The target is Somatomedin-B and thrombospondin type-1 domain-containing protein.

Target sequence: MRTLWMALCALAHLWPGALGGCAEAGRCCPGRDPACFARGWRLDRVYGTCFCDQACRLTGDCCFDYARACPVPAFITTSAFNKERTRQAASPQWSTHTEDAGYCMEFKTESLTPHCALENRPLTRWMQYLREGYTVCVDCQPPAMNSVSLRCSGDGLDSDGNQTLHWQAIGNPRCQGTWKKVRRVDHCSCPAVHSFIFI

Starting minibinder sequence: MSRKLRRYYVRLDSDEELEEFIKEHNLTLLYDNDEFAVYVMINPDDPDEYINFIVYREYNSDGTITYIVSYKPLEDE

Predicted structure:
């Protein structure tokens, strides 16, 4: 009875994480972390030690369930920062006529860690402009696009709903949060400063 | 007179070319990992004004690295 029930539960939860991997180990680690591993299958069907850190995608040793078990946040940074905003931000730095292959996403910031507001280093102070309830513009350019989908990861366009989307600021991984998709803008007109870019 | 793109892209085919680019633009490293780096060009007259330069790494089959540098257009320079 108990062994049959465990077998049926395993079958009922038959997804890669139930057979080992990152979900079973309860591990998902930002950045490069060689201690962030589990036992399980790799995507190349090798069983053994597999990894659950973000760098495993580059090294090719992720556990089979990594993508499902460890949703990757959208990584964002600013294009430019300037405390004095209006005139310089409106300079001829941005154009509405283009051969731009990219697009922009508008998101409404839903929640974020307090680390963003507390960021006071000059080169990362742009994170203070990530505020709850604000609509932000995030630019997706070809170098940041997945080569198959031609889209930036985490843009929310692969869902039909009001999905909560996760983001993380480059320069302080503790500055992270969530937002909701507002719209895609194919002829991007994000502000020259205090807007963001997908990496 | 053509309109400026929202971002420039520069292809650098060696570490030496990247080092020269960093030196030429007086870039300061902000963040680095195996896939990309973020540099900043800080206005020397105003440390609260800077532009991010994103450096993507393409790993070639011969073991070399090609760098794609992405940044917003610079003012006349």
């Amino acid at each position: 009875m108990r062994t049959l029930w465990m077998a049926l539960c395993a079958l009922a939860h038959l997804w890669p994480g139930a057979l080992g991997g990152c979900a079973e180990a309860g591990r998902c680690c930002p950045g490069r972390d060689p201690a962030c591993f589990a036992r399980g299958w790799r995507l190349d069907r090798v069983y053994g030690t597999c990894f659950c850190d973000q760098a495993c995608r580059l090294t090719g040793d992720c556990c089979f369930d990594y993508a499902r078990a460890c949703p990757v946040p959208a990584f964002i940074t600013t294009s430019a920062f300037n405390k004095e905003r209006t005139r310089q931000a409106a300079s001829p730095q941005w154009s509405t006529h283009t051969e731009d292959a990219g697009y922009c996403m508008e998101f409404k910031t839903e929640s974020l860690t307090p680390h963003c507001a507390l960021e006071n280093r000059p080169l990362t102070r742009w994170m203070q402009y990530l505020r709850e309830g604000y609509t932000v513009c995030v630019d997706c350019q070809p170098p940041a696009m997945n080569s198959v989908s031609l889209r930036c990861s985490g843009d929310g366009l692969d869902s039909d709903g009001n999905q909560t989307l996760h983001w993380q600021a480059i320069g302080n991984p503790r500055c992270q949060g969530t937002w909701k998709k507002v719209r895609r803008v194919d002829h991007c007109s994000c502000p020259a400063v205090h807007s963001f870019i997908f990496i | 007179m053509s309109r400026k793109l929202r971002r420039y892209y520069v292809r650098l085919d060696s570490d030496e070319e990247l080092e020269e680019f960093i030196k030429e633009h007086n870039l300061t490293l902000l963040y680095d990992n195996d896939e990309f780096a973020v540099y900043v060009m800080i206005n020397p007259d105003d440390p609260d004004e800077y532009i991010n330069f994103i450096v993507y790494r393409e790993y070639n089959s011969d073991g070399t690295i090609t760098y794609i540098v992405s940044y917003k257009p610079l003012e006349d320079e």

All structures and effects on binding described here are computed by a prediction model, not measured.

Binder Tyr9 hydrogen-bonds to target Gln141 and touches Pro143, binder Tyr56 rests on target Pro143 and Ile199, and binder Glu75 has no steady contact. What follows from Tyr9 to Phe, Tyr56 to Ile and Glu75 to Gly?

Prediction: Modelled affinity decreases, and the starting design stays. The binder cannot be placed reliably. Losing a hydroxyl or an aromatic ring may matter, but the replacements are not separated.

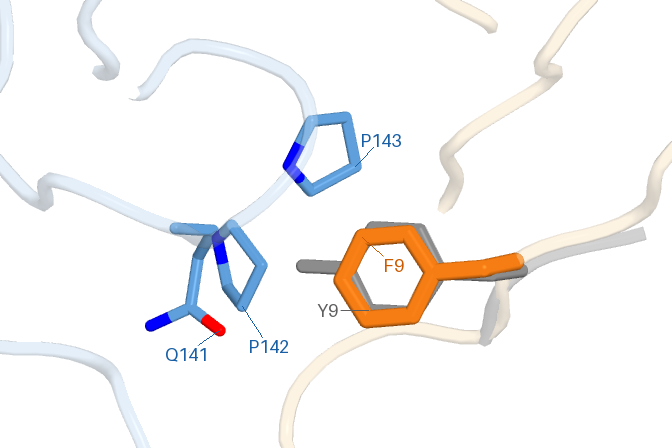
Tyr9 to Phe, with the old side chain gray, the new one orange, and target Gln141, Pro142 and Pro143 blue. The close-ups each come from a single predicted structure, whose polar contacts are dashed; the text goes by what most predictions agree on, which may be fewer bonds.

Binder Ile42 touches target Leu123, while binder Asn52 hydrogen-bonds to target Thr77 and the backbones of Thr78 and Ser79. How do Ile42 to Phe and Asn52 to Asp fare?

Prediction: The pair is predicted to be harmful and leaves the pose uncertain. Aspartate lacks asparagine's side-chain hydrogen-bond donor, though phenylalanine's bulk could also be responsible.

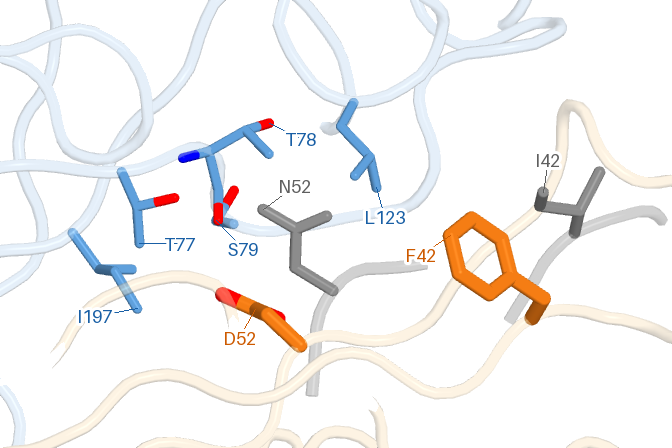
Asn52 to Asp and Ile42 to Phe, with target Thr77, Thr78, Ser79 and Leu123.

What does Tyr56 to Thr do alone, where the binder's ring lies against target Pro143 and Ile199?

Prediction: This variant is less likely to bind, by the model. No reliable pose emerges; threonine is probably too small to cover this nonpolar patch.

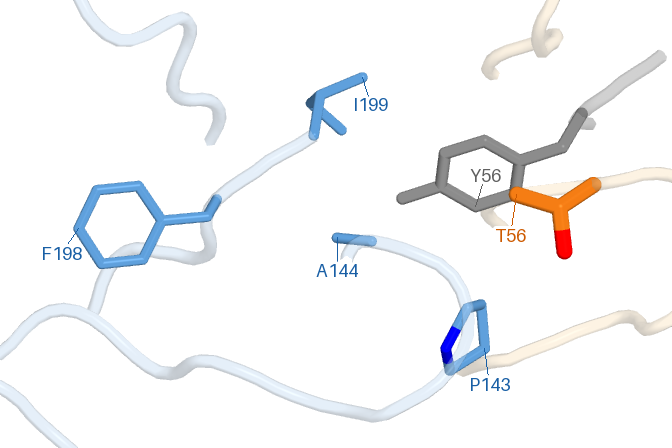
Tyr56 to Thr, near target Pro143, Ala144 and Ile199.

Binder Arg7 hydrogen-bonds to target Ser79, binder Val40 touches target Leu123, and binder His25 has no steady partner. What about Arg7 to Lys, His25 to Phe and Val40 to Ala?

Prediction: Predicted affinity increases, making this the best design so far, and all three replacements carry forward. Lys7 and Phe25 make no lasting contact, and Ala40 only grazes target Leu123, so their own contacts do not explain the gain. The binder may sit better overall, since its Tyr9 now reaches target Pro142 and its Ile68 meets target Pro143.

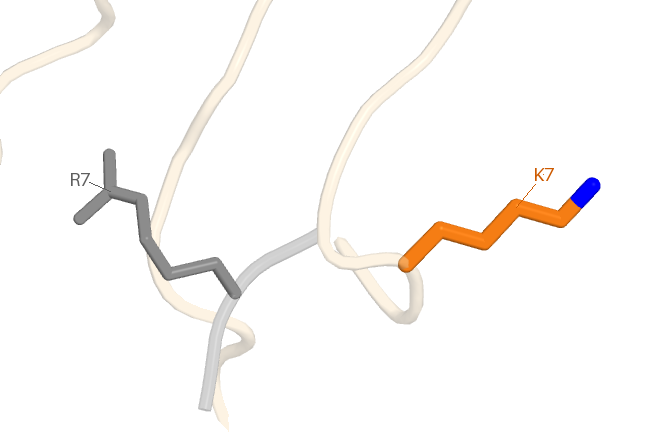
Arg7 to Lys, with the old binder laid onto the new pose and no target residue close enough to draw.

Binder Tyr50 pairs its backbone with target Phe81, lies against Phe81 and Leu123, and hydrogen-bonds to the target backbone at Pro122 and Leu123. What is the effect of Tyr50 to Arg?

Prediction: Computed affinity decreases sharply. The model finds no dependable pose, suggesting that a flexible, charged side chain cannot stand in for a ring among these hydrophobic neighbours.

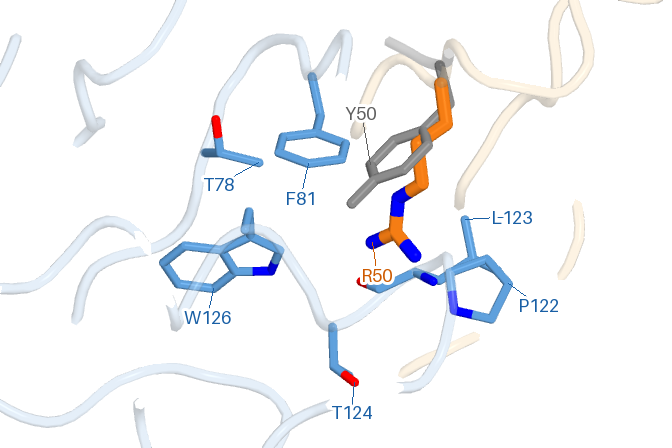
Tyr50 to Arg, laid onto the earlier pose beside target Phe81, Pro122 and Leu123.

Binder Asp48 forms salt bridges with target Lys83 and Arg125, and binder Asn52 hydrogen-bonds along target Thr77 to Ser79. How does a variant with Asp48 to Glu and Asn52 to Leu compare?

Prediction: It is less likely to bind, by the model. Glu48 keeps the bridge to target Arg125 and touches Pro122 but loses Lys83, while Leu52 merely leans on target Thr77. The binder shifts, and its Tyr50 loses the backbone bond to target Phe81. Either replacement could be disturbing this polar network.

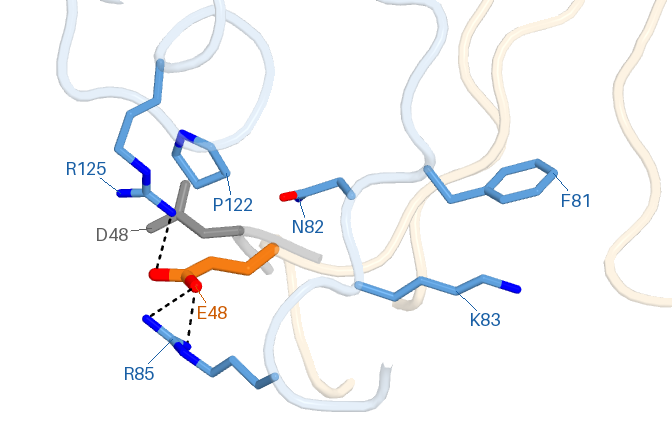
Asp48 to Glu, with target Lys83, Pro122 and Arg125.

Binder Phe36 sits against target Ile170 and Ile199, and binder Ile51 brushes target Ser79 and Ala80. What do Phe36 to Glu and Ile51 to Leu bring?

Prediction: Together they are predicted to be very harmful, with no trustworthy pose. A charge facing isoleucines seems the likelier cause, although neither replacement is tested alone.

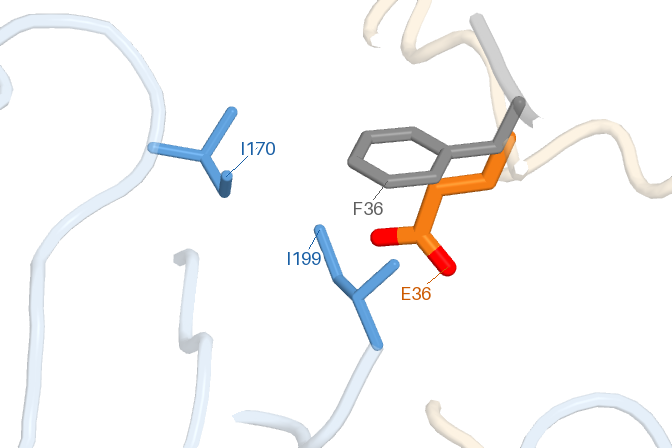
Phe36 to Glu, laid onto the earlier pose beside target Ile170 and Ile199.

What happens with Tyr50 to Trp, where the binder's tyrosine touches target Phe81 and Leu123 and bonds to the backbone of target Pro122 and Leu123?

Prediction: There is a large decrease in predicted affinity. Trp50 still contacts target Phe81 and Leu123 and adds Trp126, but the hydrogen bonds to Pro122 and Leu123 vanish. The pose shifts, and binder Asp48 loses its backbone bond to target Lys83. Taken with the arginine result, this suggests that the site needs tyrosine's particular size and hydroxyl.

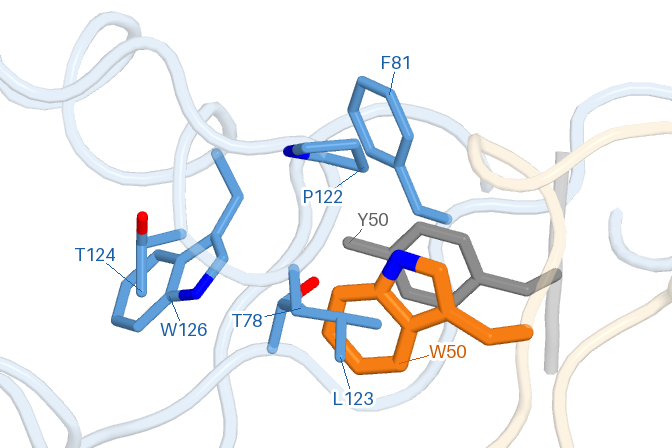
Tyr50 to Trp, among target Phe81, Leu123 and Trp126.

Binder Asp48 pairs its charge with target Lys83 and Arg125. How does Asp48 to Leu fare?

Prediction: Modelled affinity decreases. Leu48 keeps a backbone bond to target Lys83 and touches Phe81 and Pro122, but the salt bridges disappear and the binder moves. Nonpolar contact apparently cannot make up for the charge pairing.

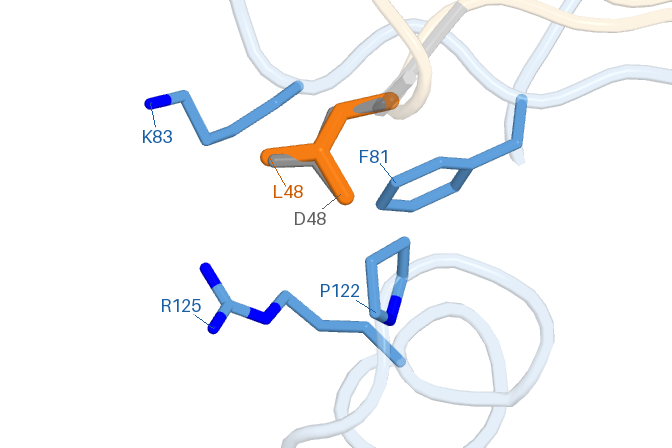
Asp48 to Leu, with target Phe81, Lys83, Pro122 and Arg125.

Binder Pro47 grazes target Pro122, binder Tyr56 covers target Pro143, Ala144 and Ile199, and binder Lys72 touches target Ser79 and Trp94. What comes of Pro47 to Ile, Tyr56 to Val and Lys72 to His?

Prediction: By the model, binding becomes much less likely, and the pose is unresolved. Losing the Tyr56 ring fits the threonine result, but the other replacements may contribute.

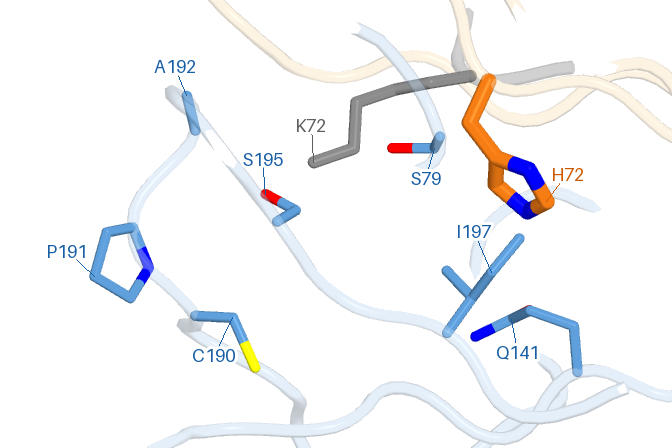
Lys72 to His, near target Ser79, Gln141 and Ala192.

Binder Ser70 lies against target Pro143. What does Ser70 to Asp do?

Prediction: This replacement is predicted to be strongly harmful. The binder has no reliable placement, perhaps because a larger, charged group is costly to bury against proline.

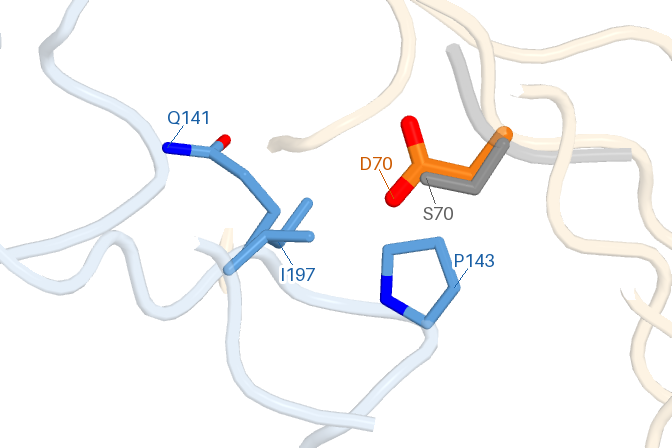
Ser70 to Asp, laid onto the earlier pose beside target Gln141, Pro143 and Ile197.

Binder Tyr8 hydrogen-bonds to target Glu99 and touches Gln141, binder Phe25 has no steady contact, and binder Tyr31 rests on target Ile170. What follows from Tyr8 to Lys, Phe25 to His and Tyr31 to Phe?

Prediction: Predicted affinity decreases greatly. Lys8 bonds to the backbone of target Glu99 but leaves Gln141, Phe31 stays on target Ile170, and binder Tyr9 loses target Pro142. The missing Tyr8 ring is a plausible cause, though the effects cannot be separated.

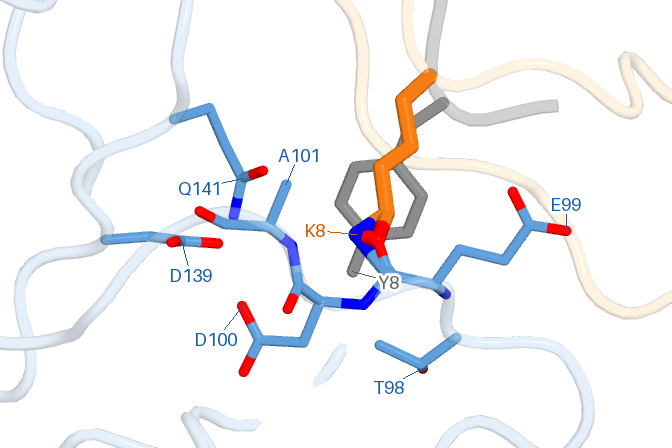
Tyr8 to Lys, with target Glu99, Asp139 and Gln141.

Binder Tyr31 touches target Ile170, binder Ile42 meets target Leu123, and binder Tyr56 covers target Pro143, Ala144 and Ile199. How do Tyr31 to Gln, Ile42 to Ala and Tyr56 to Gln turn out?

Prediction: The variant is far less likely to bind, by the model, which cannot settle on a pose. Smaller or more polar side chains probably weaken several hydrophobic contacts at once.

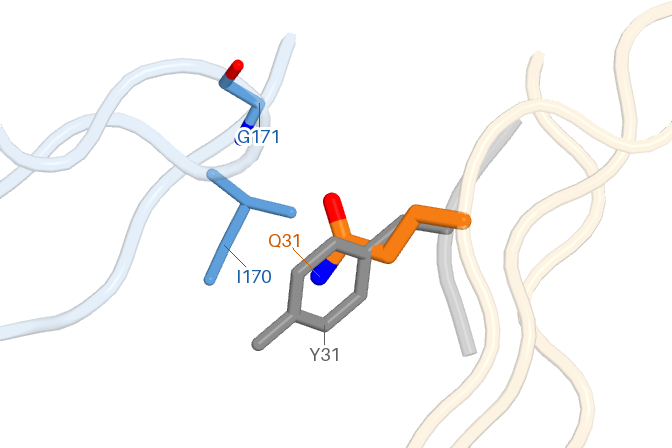
Tyr31 to Gln, laid onto the earlier pose beside target Ile170 and Gly171.

Binder Asp32 has no steady partner, and binder Glu49 touches target Asn82. What is the effect of Asp32 to Glu and Glu49 to Asp?

Prediction: The pair is predicted to be helpful, and both join the best design so far. Asp49 adds a hydrogen bond to target Asn82, and binder Asp48 gains contact with target Phe81. The shorter side chain may fit this loop better, though Glu32 could also play a part.

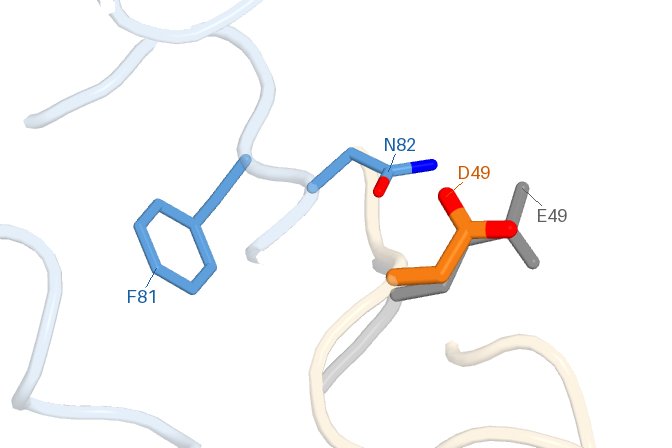
Glu49 to Asp, with target Phe81 and Asn82.

Binder Pro73 makes no lasting contact with the target. What happens with Pro73 to Met?

Prediction: Computed affinity increases, and the replacement is kept. Met73 lies against target Arg87, while binder Leu5, Asn33 and Asn52 gain contacts with target Ala192, Arg32 and Ser79, respectively. Methionine's reach probably helps, and removing proline may also relax the binder's strand.

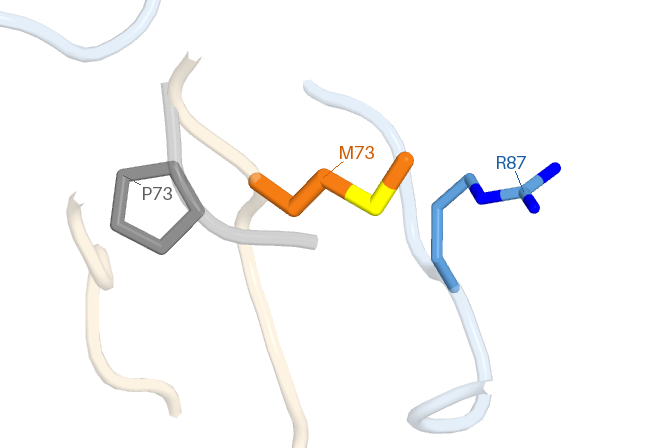
Pro73 to Met beside target Arg87, with the old binder laid onto the new pose.

The best design overall carries Arg7 to Lys, His25 to Phe, Asp32 to Glu, Val40 to Ala, Glu49 to Asp and Pro73 to Met. Its modelled interface is confident, and its predicted affinity is far above that of the starting design.

Final sequence: MSRKLRKYYVRLDSDEELEEFIKEFNLTLLYENDEFAVYAMINPDDPDDYINFIVYREYNSDGTITYIVSYKMLEDE

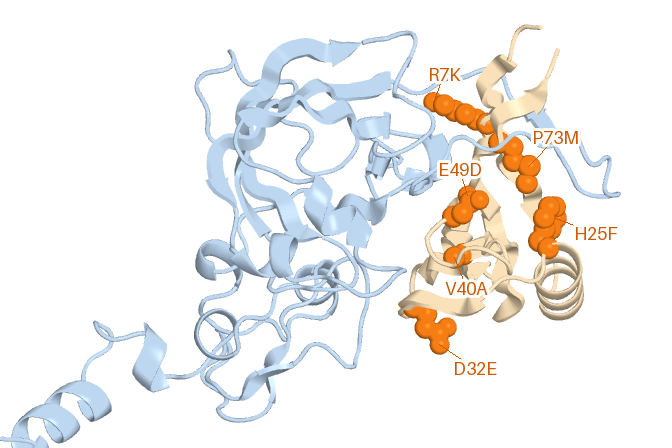
The final complex, with the target pale blue, the binder pale orange and the side chains that differ from the start as orange spheres.

The predictions favor a binder strand that pairs with the backbone of target Ser79 and Phe81. On it, binder position 50 needs tyrosine, whose ring and hydroxyl suit target Phe81 and Leu123, and position 52 probably needs asparagine for target Thr77 and Thr78. Aspartates are favored at binder positions 48 and 49, which in the final model form salt bridges with target Arg125 and Arg85, respectively.

The predictions also favor aromatic cover for the nonpolar surface around target Pro143, Ile170 and Ile199, most clearly from binder Tyr56 and probably from Phe36 and Tyr9. Binder position 70 appears to need a small, uncharged side chain, and methionine at 73 extends the interface to target Arg87. By the model, the things to avoid are charges against the nonpolar patches, a smaller side chain at 56, loss of the salt bridges at 48, and even an aromatic substitute such as tryptophan at 50.